# A nanobody against HipA N-terminal subdomain 1

A tyrosine on one of the target's helices is the landmark of this site, with two binder loops gathered around it. The target is the HipA N-terminal subdomain 1 domain-containing protein of Geotoga petraea, possibly just one domain of it, and the binder is a nanobody. Nothing here is measured: structures and outcomes alike come from computer prediction.

Target sequence: MNELRVVHNRKKGRITVGYLKKIPEGYLFEYDENYLKNNKKIFFAKSKGNKFINKKMFAFFKSRLPDEKRPDIQEILESYGLKEYDDFELLARTKGKIMTDNYEFEKMK

Starting nanobody: EVQLVESGGGLVQAGESLRLSCAASGSIFGIYIVGWYRQPPGKQREGVAAITNLGNERYAESVKGRFAISKANAKNTVYLQMNSLRPEDTAVYYCKVITQRPTYWGQGTQVTVSS

Here is the predicted structure of the unmutated complex.
Amino acid sequence: MNELRVVHNRKKGRITVGYLKKIPEGYLFEYDENYLKNNKKIFFAKSKGNKFINKKMFAFFKSRLPDEKRPDIQEILESYGLKEYDDFELLARTKGKIMTDNYEFEKMK
Amino acid sequence: EVQLVESGGGLVQAGESLRLSCAASGSIFGIYIVGWYRQPPGKQREGVAAITNLGNERYAESVKGRFAISKANAKNTVYLQMNSLRPEDTAVYYCKVITQRPTYWGQGTQVTVSS
């Protein structure tokens, strides 16, 4: 079972936000319980609960992925040791880093 | 618009070394991969070396052990150290930066290795 820890890098340390899992129904995101005690939700802020399921990759994570149809996608896949496009594996291997925030993702095992 | 500028090319003798630099004219964020490519005379452009945001390095078989890619994050600069140069390394060398959305290419710098 593939699971990614969602981490927010802050000045004084790394904060676990939650966990993303690939499941048969699609994707499961669960906020870390300690995170919600001290922090606001970064998405689904108006929804109750700490677990969310979606058939498709959640928008927060999808925005960090390279476009599957870009001309250089094969070079990206090869550089990260992938034979085919896999959104979950790409998140894990690129760590989902982008310029606009301090979040990243790491494999649990 | 951000532009990539290569420097450090030139004419050298076989067996000598050169160090290429690639610098961005502005900030590029969300970098996945920085790579060096070359186009030998009359041939198609080919990959030479690449480094991922995780620090993983890849090299073309023809340059392994002779070339080294590195980055200086504080200077926002990527380097290609080319040692033990051979005439077949003669090419225009290009820097490429791959991000989540755009890919950037440099204008190229000529490397000529005489026997």

Numbering runs sequentially along each chain and follows no antibody scheme. Initially, CDR1 and CDR2 surround that tyrosine, Tyr80, while CDR3 reaches the target's Arg70, Asp72 and Glu75. Each step changes the best nanobody so far, called the reference.

## CDR3 and the loops around Tyr80

Step 1 makes T103N in CDR3, and the modelled interface improves greatly. Asparagine hydrogen-bonds to the target's Arg70 and Asp72, just as threonine does. The new contacts lie elsewhere, between binder Phe29 and the target's Lys97, Asn102 and Tyr103. The amide may seat the nanobody differently, though the local bonds do not explain the gain. This becomes the reference.

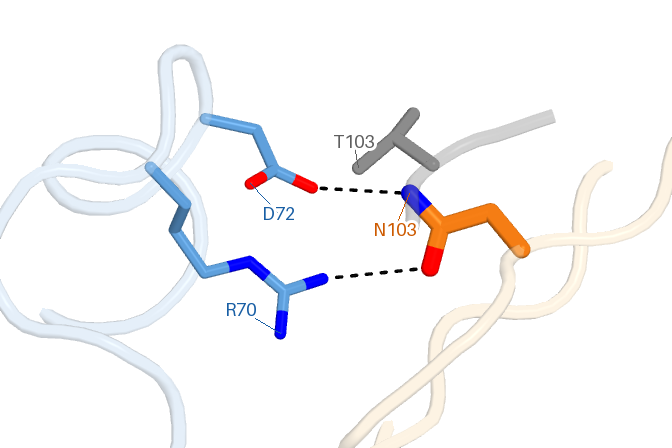
T103N beside target Arg70 and Asp72, with the old side chain gray, the new one orange and target residues blue. In every panel, a dashed line is a polar contact in that particular model; the description keeps to bonds found in a majority of the models.

Step 2, T52N/Q100L, gives a much poorer predicted binder. In CDR2, Asn52 adds hydrogen bonds to target Ser79. In CDR3, leucine offers nonpolar contact but cannot replace glutamine's bonds to the target backbone at Ser63 and Leu65. That loss is a plausible cause, although the changes are not separated.

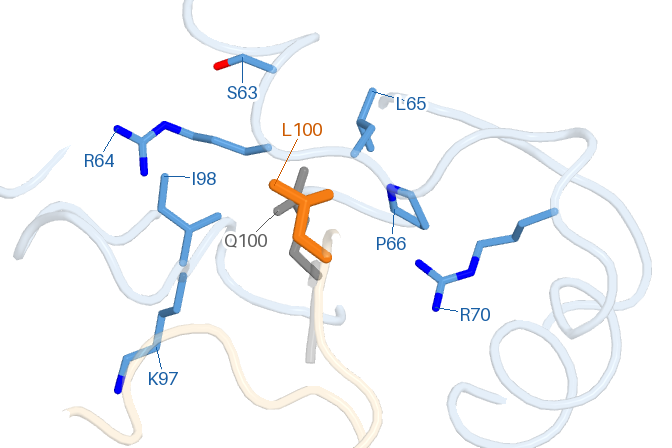
Q100L near target Ser63, Arg64, Leu65 and Arg70.

Step 3, Y32L/N103S, underperforms in silico. Leucine in CDR1 keeps the backbone bond to target Tyr80 but gives up tyrosine's contact with that residue's side chain and its bond to the Lys97 backbone. Ser103 still bonds to target Arg70 and Asp72, yet binder Phe29 loses the contacts gained in step 1. Either change could be responsible.

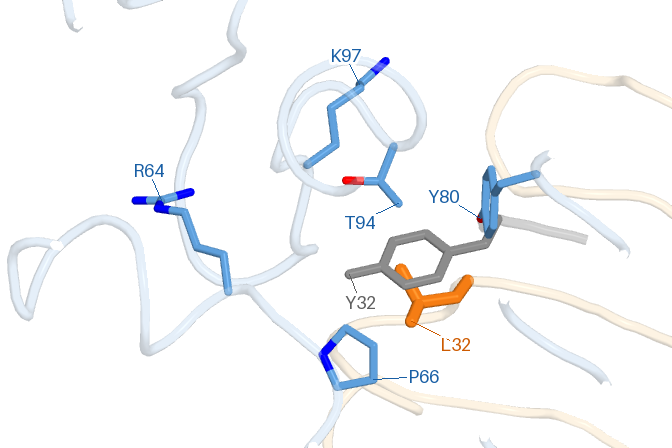
Y32L among target Pro66, Tyr80, Thr94 and Lys97.

## The Glu75–Tyr80 helix

With I33V/R58I in step 4, the modelled interface deteriorates sharply, and no reliable complex emerges. In the reference, Ile33 of CDR1 rests against target Ile76, Ser79 and Tyr80, while Arg58 of CDR2 forms a salt bridge to Glu75 and a hydrogen bond to Ser79. Valine has less reach, and isoleucine can make neither polar link.

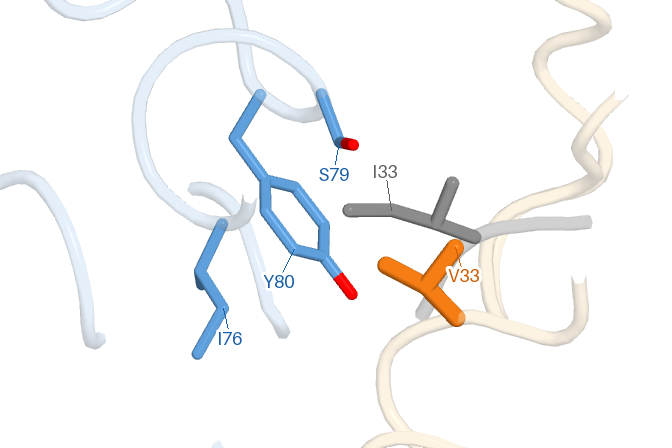
I33V facing target Ile76, Ser79 and Tyr80.

Step 5, G30S/I98L, is expected to reduce affinity substantially. Binder Leu98 in CDR3 meets target Glu75 and Ile76 as isoleucine does, and Ser30 in CDR1 settles against the target's own Ile98. Binder Phe29, however, leaves its patch. Replacing a flexible glycine may reshape CDR1, but this pair cannot establish that.

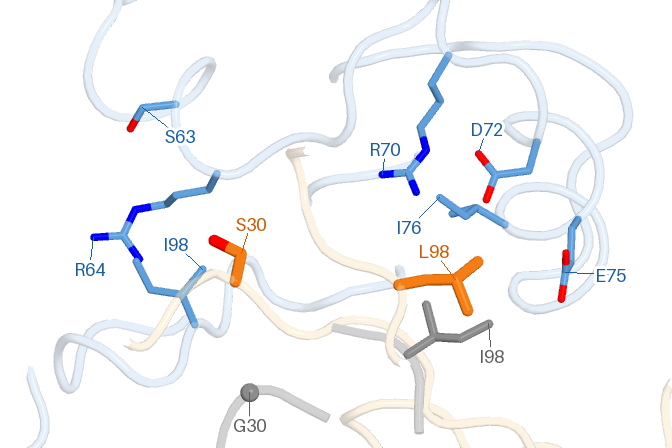
I98L and G30S, with target Glu75, Ile76 and Ile98.

In step 6, N56R/Q100L is expected to be a far weaker binder. Asn56 in CDR2 only grazes the helix, whereas arginine bonds to the target's Ser79 backbone and lies against Tyr80. Leu100 again forfeits the bonds to target Ser63 and Leu65, and binder Phe29 loses its patch. Added contacts in one place evidently need not compensate for losses elsewhere.

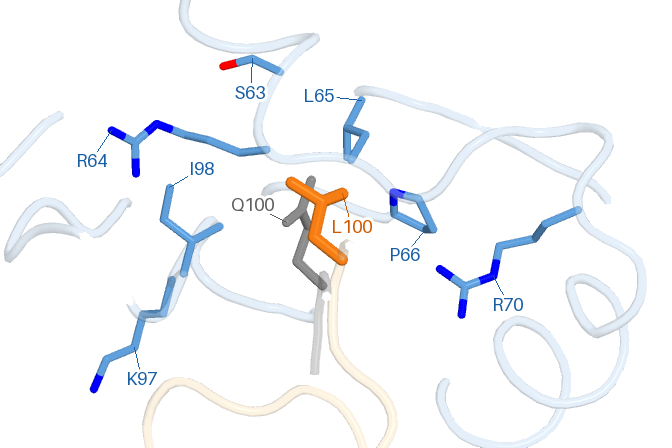
Q100L beside target Ser63, Arg64, Leu65 and Pro66.

## The rim and CDR2

Step 7, I28T/R101S, outperforms the reference in silico. Position 28 in CDR1 has no consistent target contact before or after, and serine in CDR3 removes only Arg101's faint touch on target Met99. Both replacements are small and polar, which generally suits exposed positions, but the contacts do not explain the result. Both are carried forward.

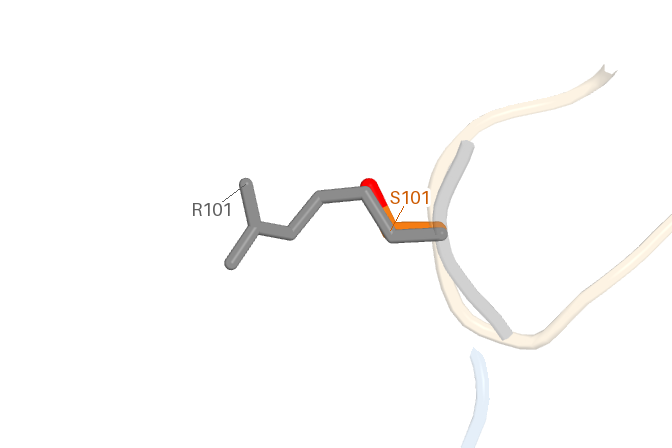
R101S, with no target residue close enough to be drawn.

R58K/T99V, step 8, yields a much poorer predicted binder with no dependable placement. In the reference, binder Arg58 lies along target Glu78 and bonds to Ser79, while Thr99 of CDR3 touches Met99 and bonds through its backbone to Arg70. Lysine keeps the charge without arginine's flat bonding group, and valine keeps threonine's shape without its hydroxyl. Either difference could matter.

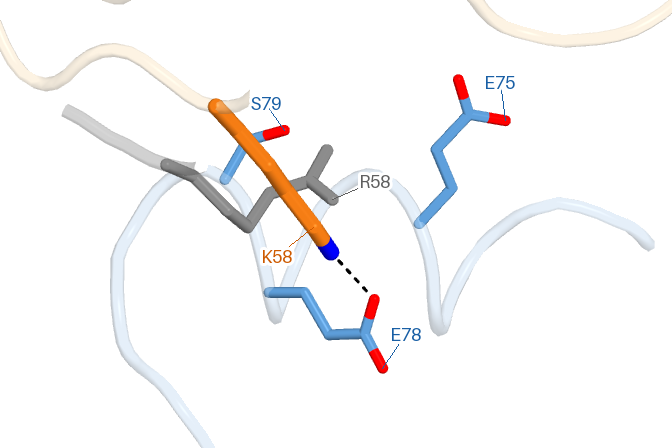
R58K near target Glu75, Glu78 and Ser79.

Step 9 makes N56R alone, and the modelled interface deteriorates severely. Asparagine only skims target Ser79 and Tyr80, yet with arginine the model cannot settle on a complex. This change is therefore unfavorable without Q100L, perhaps because a long, charged side chain disturbs CDR2.

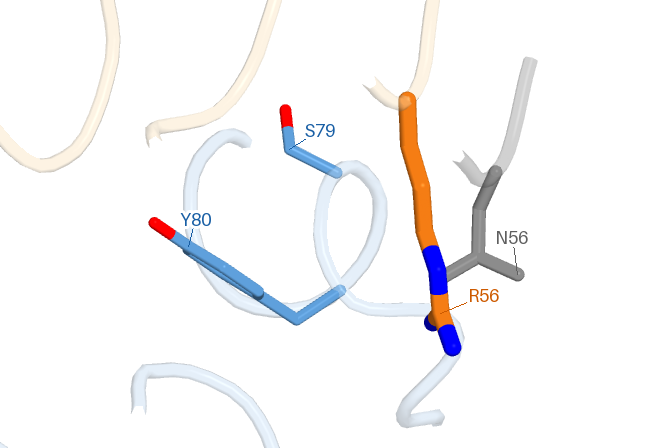
N56R beside target Ser79 and Tyr80.

Step 10, N53R/S101I, is expected to reduce affinity greatly, and its binding mode is uncertain. In the reference, Asn53 of CDR2 bonds to target Tyr80 and the Arg93 backbone, while binder Ser101 makes no lasting contact. Arginine may be too long and too positive beside target Arg93 and Lys95, though Ile101 may contribute.

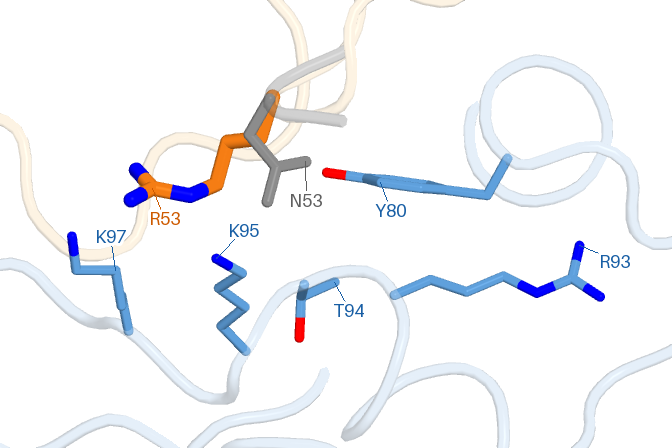
N53R among target Tyr80, Arg93, Thr94 and Lys95.

## CDR1 and its neighbors

Step 11, F29L/Y32E, underperforms badly in silico, without a trustworthy complex. Two CDR1 rings disappear: Phe29, which covers target Lys97, Asn102 and Tyr103, and Tyr32, which lies against Pro66, Tyr80 and Thr94. Leucine offers less surface, and glutamate may be costly to bury among those neighbors.

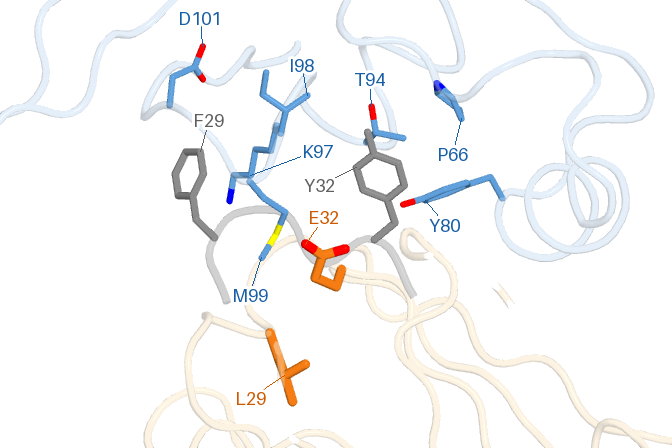
F29L and Y32E laid onto the earlier design's pose, near target Pro66, Tyr80, Thr94 and Lys97.

G30I/I98T in step 12 is expected to be a much weaker binder, and its position on the target is unresolved. Isoleucine adds bulk where binder Gly30 sits lightly by target residues 97–99. Threonine reduces the nonpolar surface that binder Ile98 presents to target Glu75 and Ile76. The two effects cannot be disentangled.

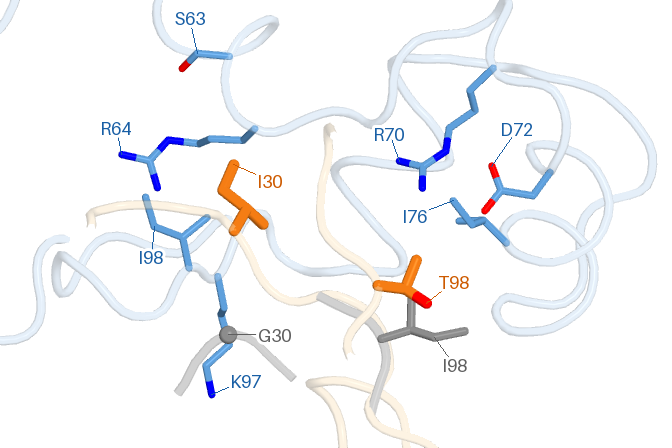
I98T and G30I, with target Ile76, Lys97 and Ile98.

Step 13, Y32L/L54Q, is expected to enhance affinity. Leu32 retains the backbone bond to target Tyr80 and contact with Thr94, while shedding tyrosine's bonds to the Arg64 and Lys97 backbones. In CDR2, Gln54 gives up leucine's contact with Tyr80 but stays against target Arg93 and adds a bond to its backbone. Binder Asn53 shifts its bond from Arg93 to Thr94. An amide plausibly suits this polar edge, though neither change is isolated. The pair enters the reference, showing that Leu32, also present in step 3, can be accommodated.

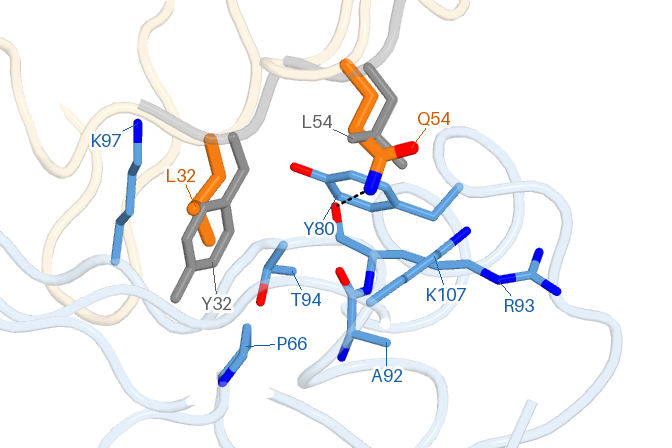
Y32L and L54Q near target Tyr80, Arg93 and Thr94.

After G30S/Q100L in step 14, the modelled interface deteriorates markedly. Binder Ser30, like glycine, only brushes the target. Leu100 touches target Arg64, Leu65 and Pro66 but again lacks glutamine's bonds to the Ser63 and Leu65 backbones, and binder Phe29 loses Lys97 and Asn102. Each change recurs in poorly performing variants, always with a partner.

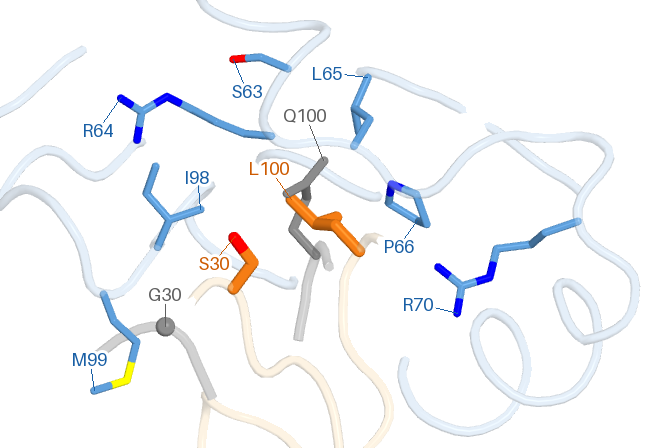
Q100L and G30S, with target Ser63, Leu65, Ile98 and Met99.

Step 15, I31M/T52S, produces a far poorer predicted binder that the model cannot place with confidence. Binder Ile31 hardly reaches target Met99, whereas Thr52 fits against Ser79 and Tyr80. Serine removes a methyl group from that fit, and unbranched methionine might loosen CDR1.

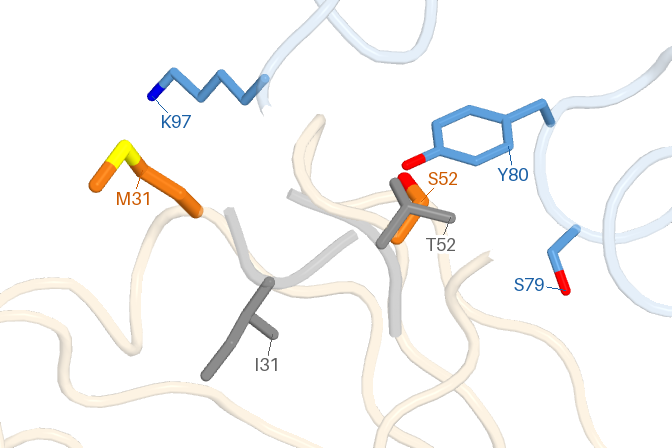
I31M and T52S laid onto the earlier design's pose, near target Ser79, Tyr80 and Lys97.

G30L/L32I, step 16, is expected to reduce affinity heavily and gives no credible complex. Leucine may crowd the space between binder Gly30 and target residues 97–99. Isoleucine moves a branch next to the backbone at position 32, which could disturb its bond to target Tyr80 or its contact with Thr94.

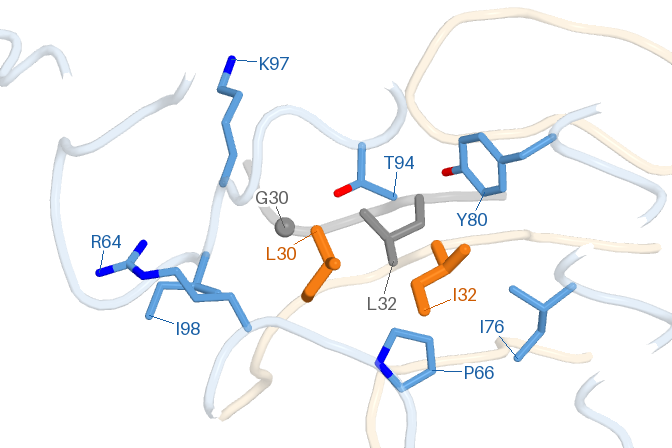
L32I and G30L among target Tyr80, Thr94, Lys97 and Ile98.

## The Lys97–Glu104 patch and the Arg70 loop

Step 17, F29Y/N53L, strongly underperforms in silico. Binder Tyr29 keeps phenylalanine's contacts and adds hydrogen bonds to target Asn9, Glu104 and the backbones of Asn102 and Tyr103. Leu53 touches target Thr94 and Lys95 and bonds to Tyr80 through its backbone, but loses asparagine's bond to Thr94. Farther away, binder Lys96 loses its salt bridge to target Asp72.

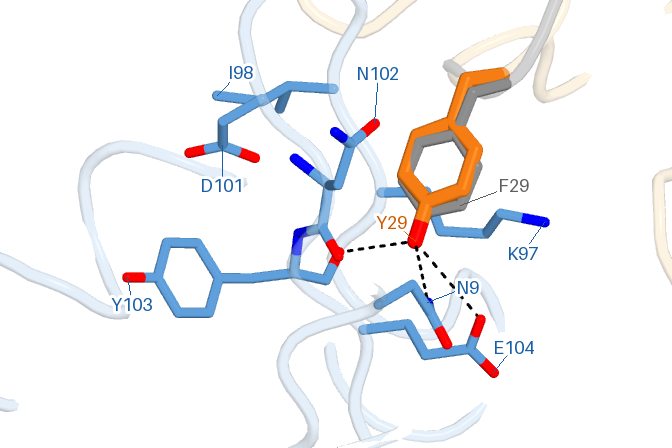
F29Y near target Asn9, Asn102, Tyr103 and Glu104.

Step 18, F29Y/N53S, is expected to be a weaker binder, by a smaller margin than step 17. Binder Tyr29 again adds bonds, including one to target Asn9. Ser53 keeps a bond to target Tyr80 but misses Thr94, and the Asp72 salt bridge is again absent. The comparison suggests that a polar residue suits position 53 better than leucine, while leaving tyrosine's own effect unknown.

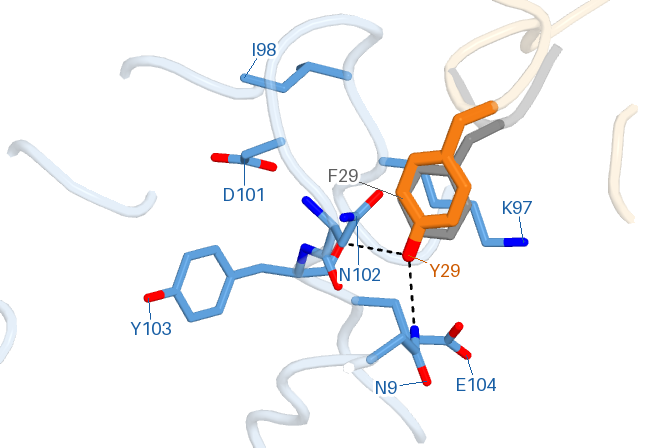
F29Y beside target Asn9, Lys97, Asp101 and Asn102.

With T99D in step 19, the modelled interface deteriorates drastically, leaving no reliable arrangement. Binder Thr99 touches target Met99 and bonds through its backbone to Arg70. Although aspartate might seem a natural partner for arginine, it probably fits poorly against methionine or alters the loop.

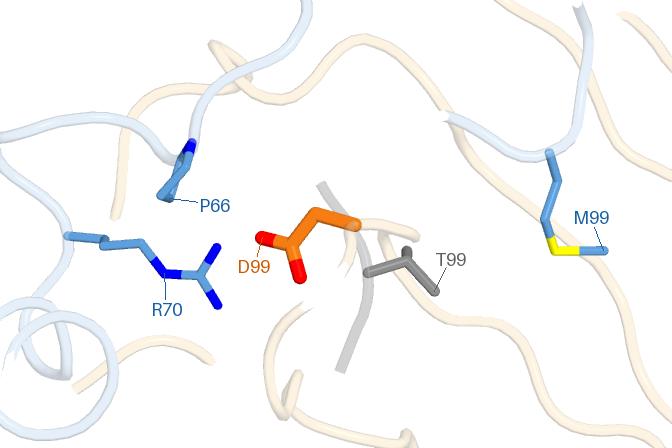
T99D near target Pro66, Arg70 and Met99.

## What this target wants

The best design is the reference from step 13. It carries I28T/Y32L/L54Q/R101S/T103N and is expected to be a much stronger binder than the start, with a confidently modelled interface.

Final nanobody: EVQLVESGGGLVQAGESLRLSCAASGSTFGILIVGWYRQPPGKQREGVAAITNQGNERYAESVKGRFAISKANAKNTVYLQMNSLRPEDTAVYYCKVITQSPNYWGQGTQVTVSS

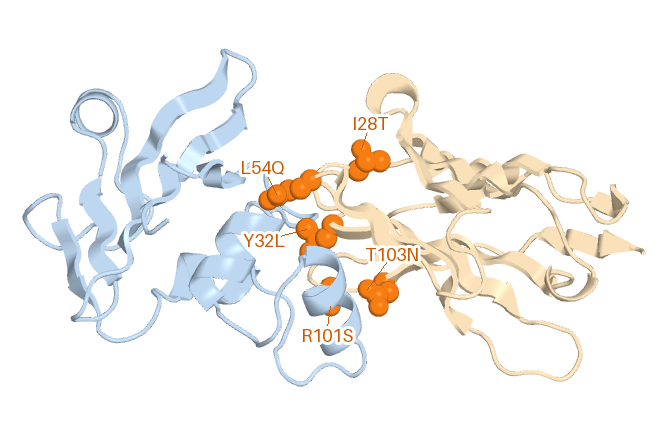
The final complex, with the target pale blue, the binder pale orange and side chains that differ from the start as orange spheres.

Along the target's Ile76–Tyr80 stretch, the predictions favor close nonpolar contact from binder Ile33, Ile98 and Thr52, with Leu32 against nearby Thr94. They favor an aromatic Phe29 over the target's Lys97–Tyr103 patch, and Thr99 beside target Met99.

Around that core, they favor amides: binder Asn53 for Tyr80 and Thr94, Gln54 for the Arg93 backbone, Gln100 for the Ser63 and Leu65 backbones, and Asn103 for Arg70 and Asp72. Binder Lys96 and framework Tyr37 engage target Glu75, and Arg58 bonds to Ser79. Small polar residues suit binder positions 28 and 101.

The clearest changes to avoid are N56R and T99D, each unfavorable alone. Paired changes also argue, less directly, against replacing Gly30, Asn53, Arg58 or Gln100. Extra hydrogen bonds alone do not make a better predicted binder when established contacts are lost.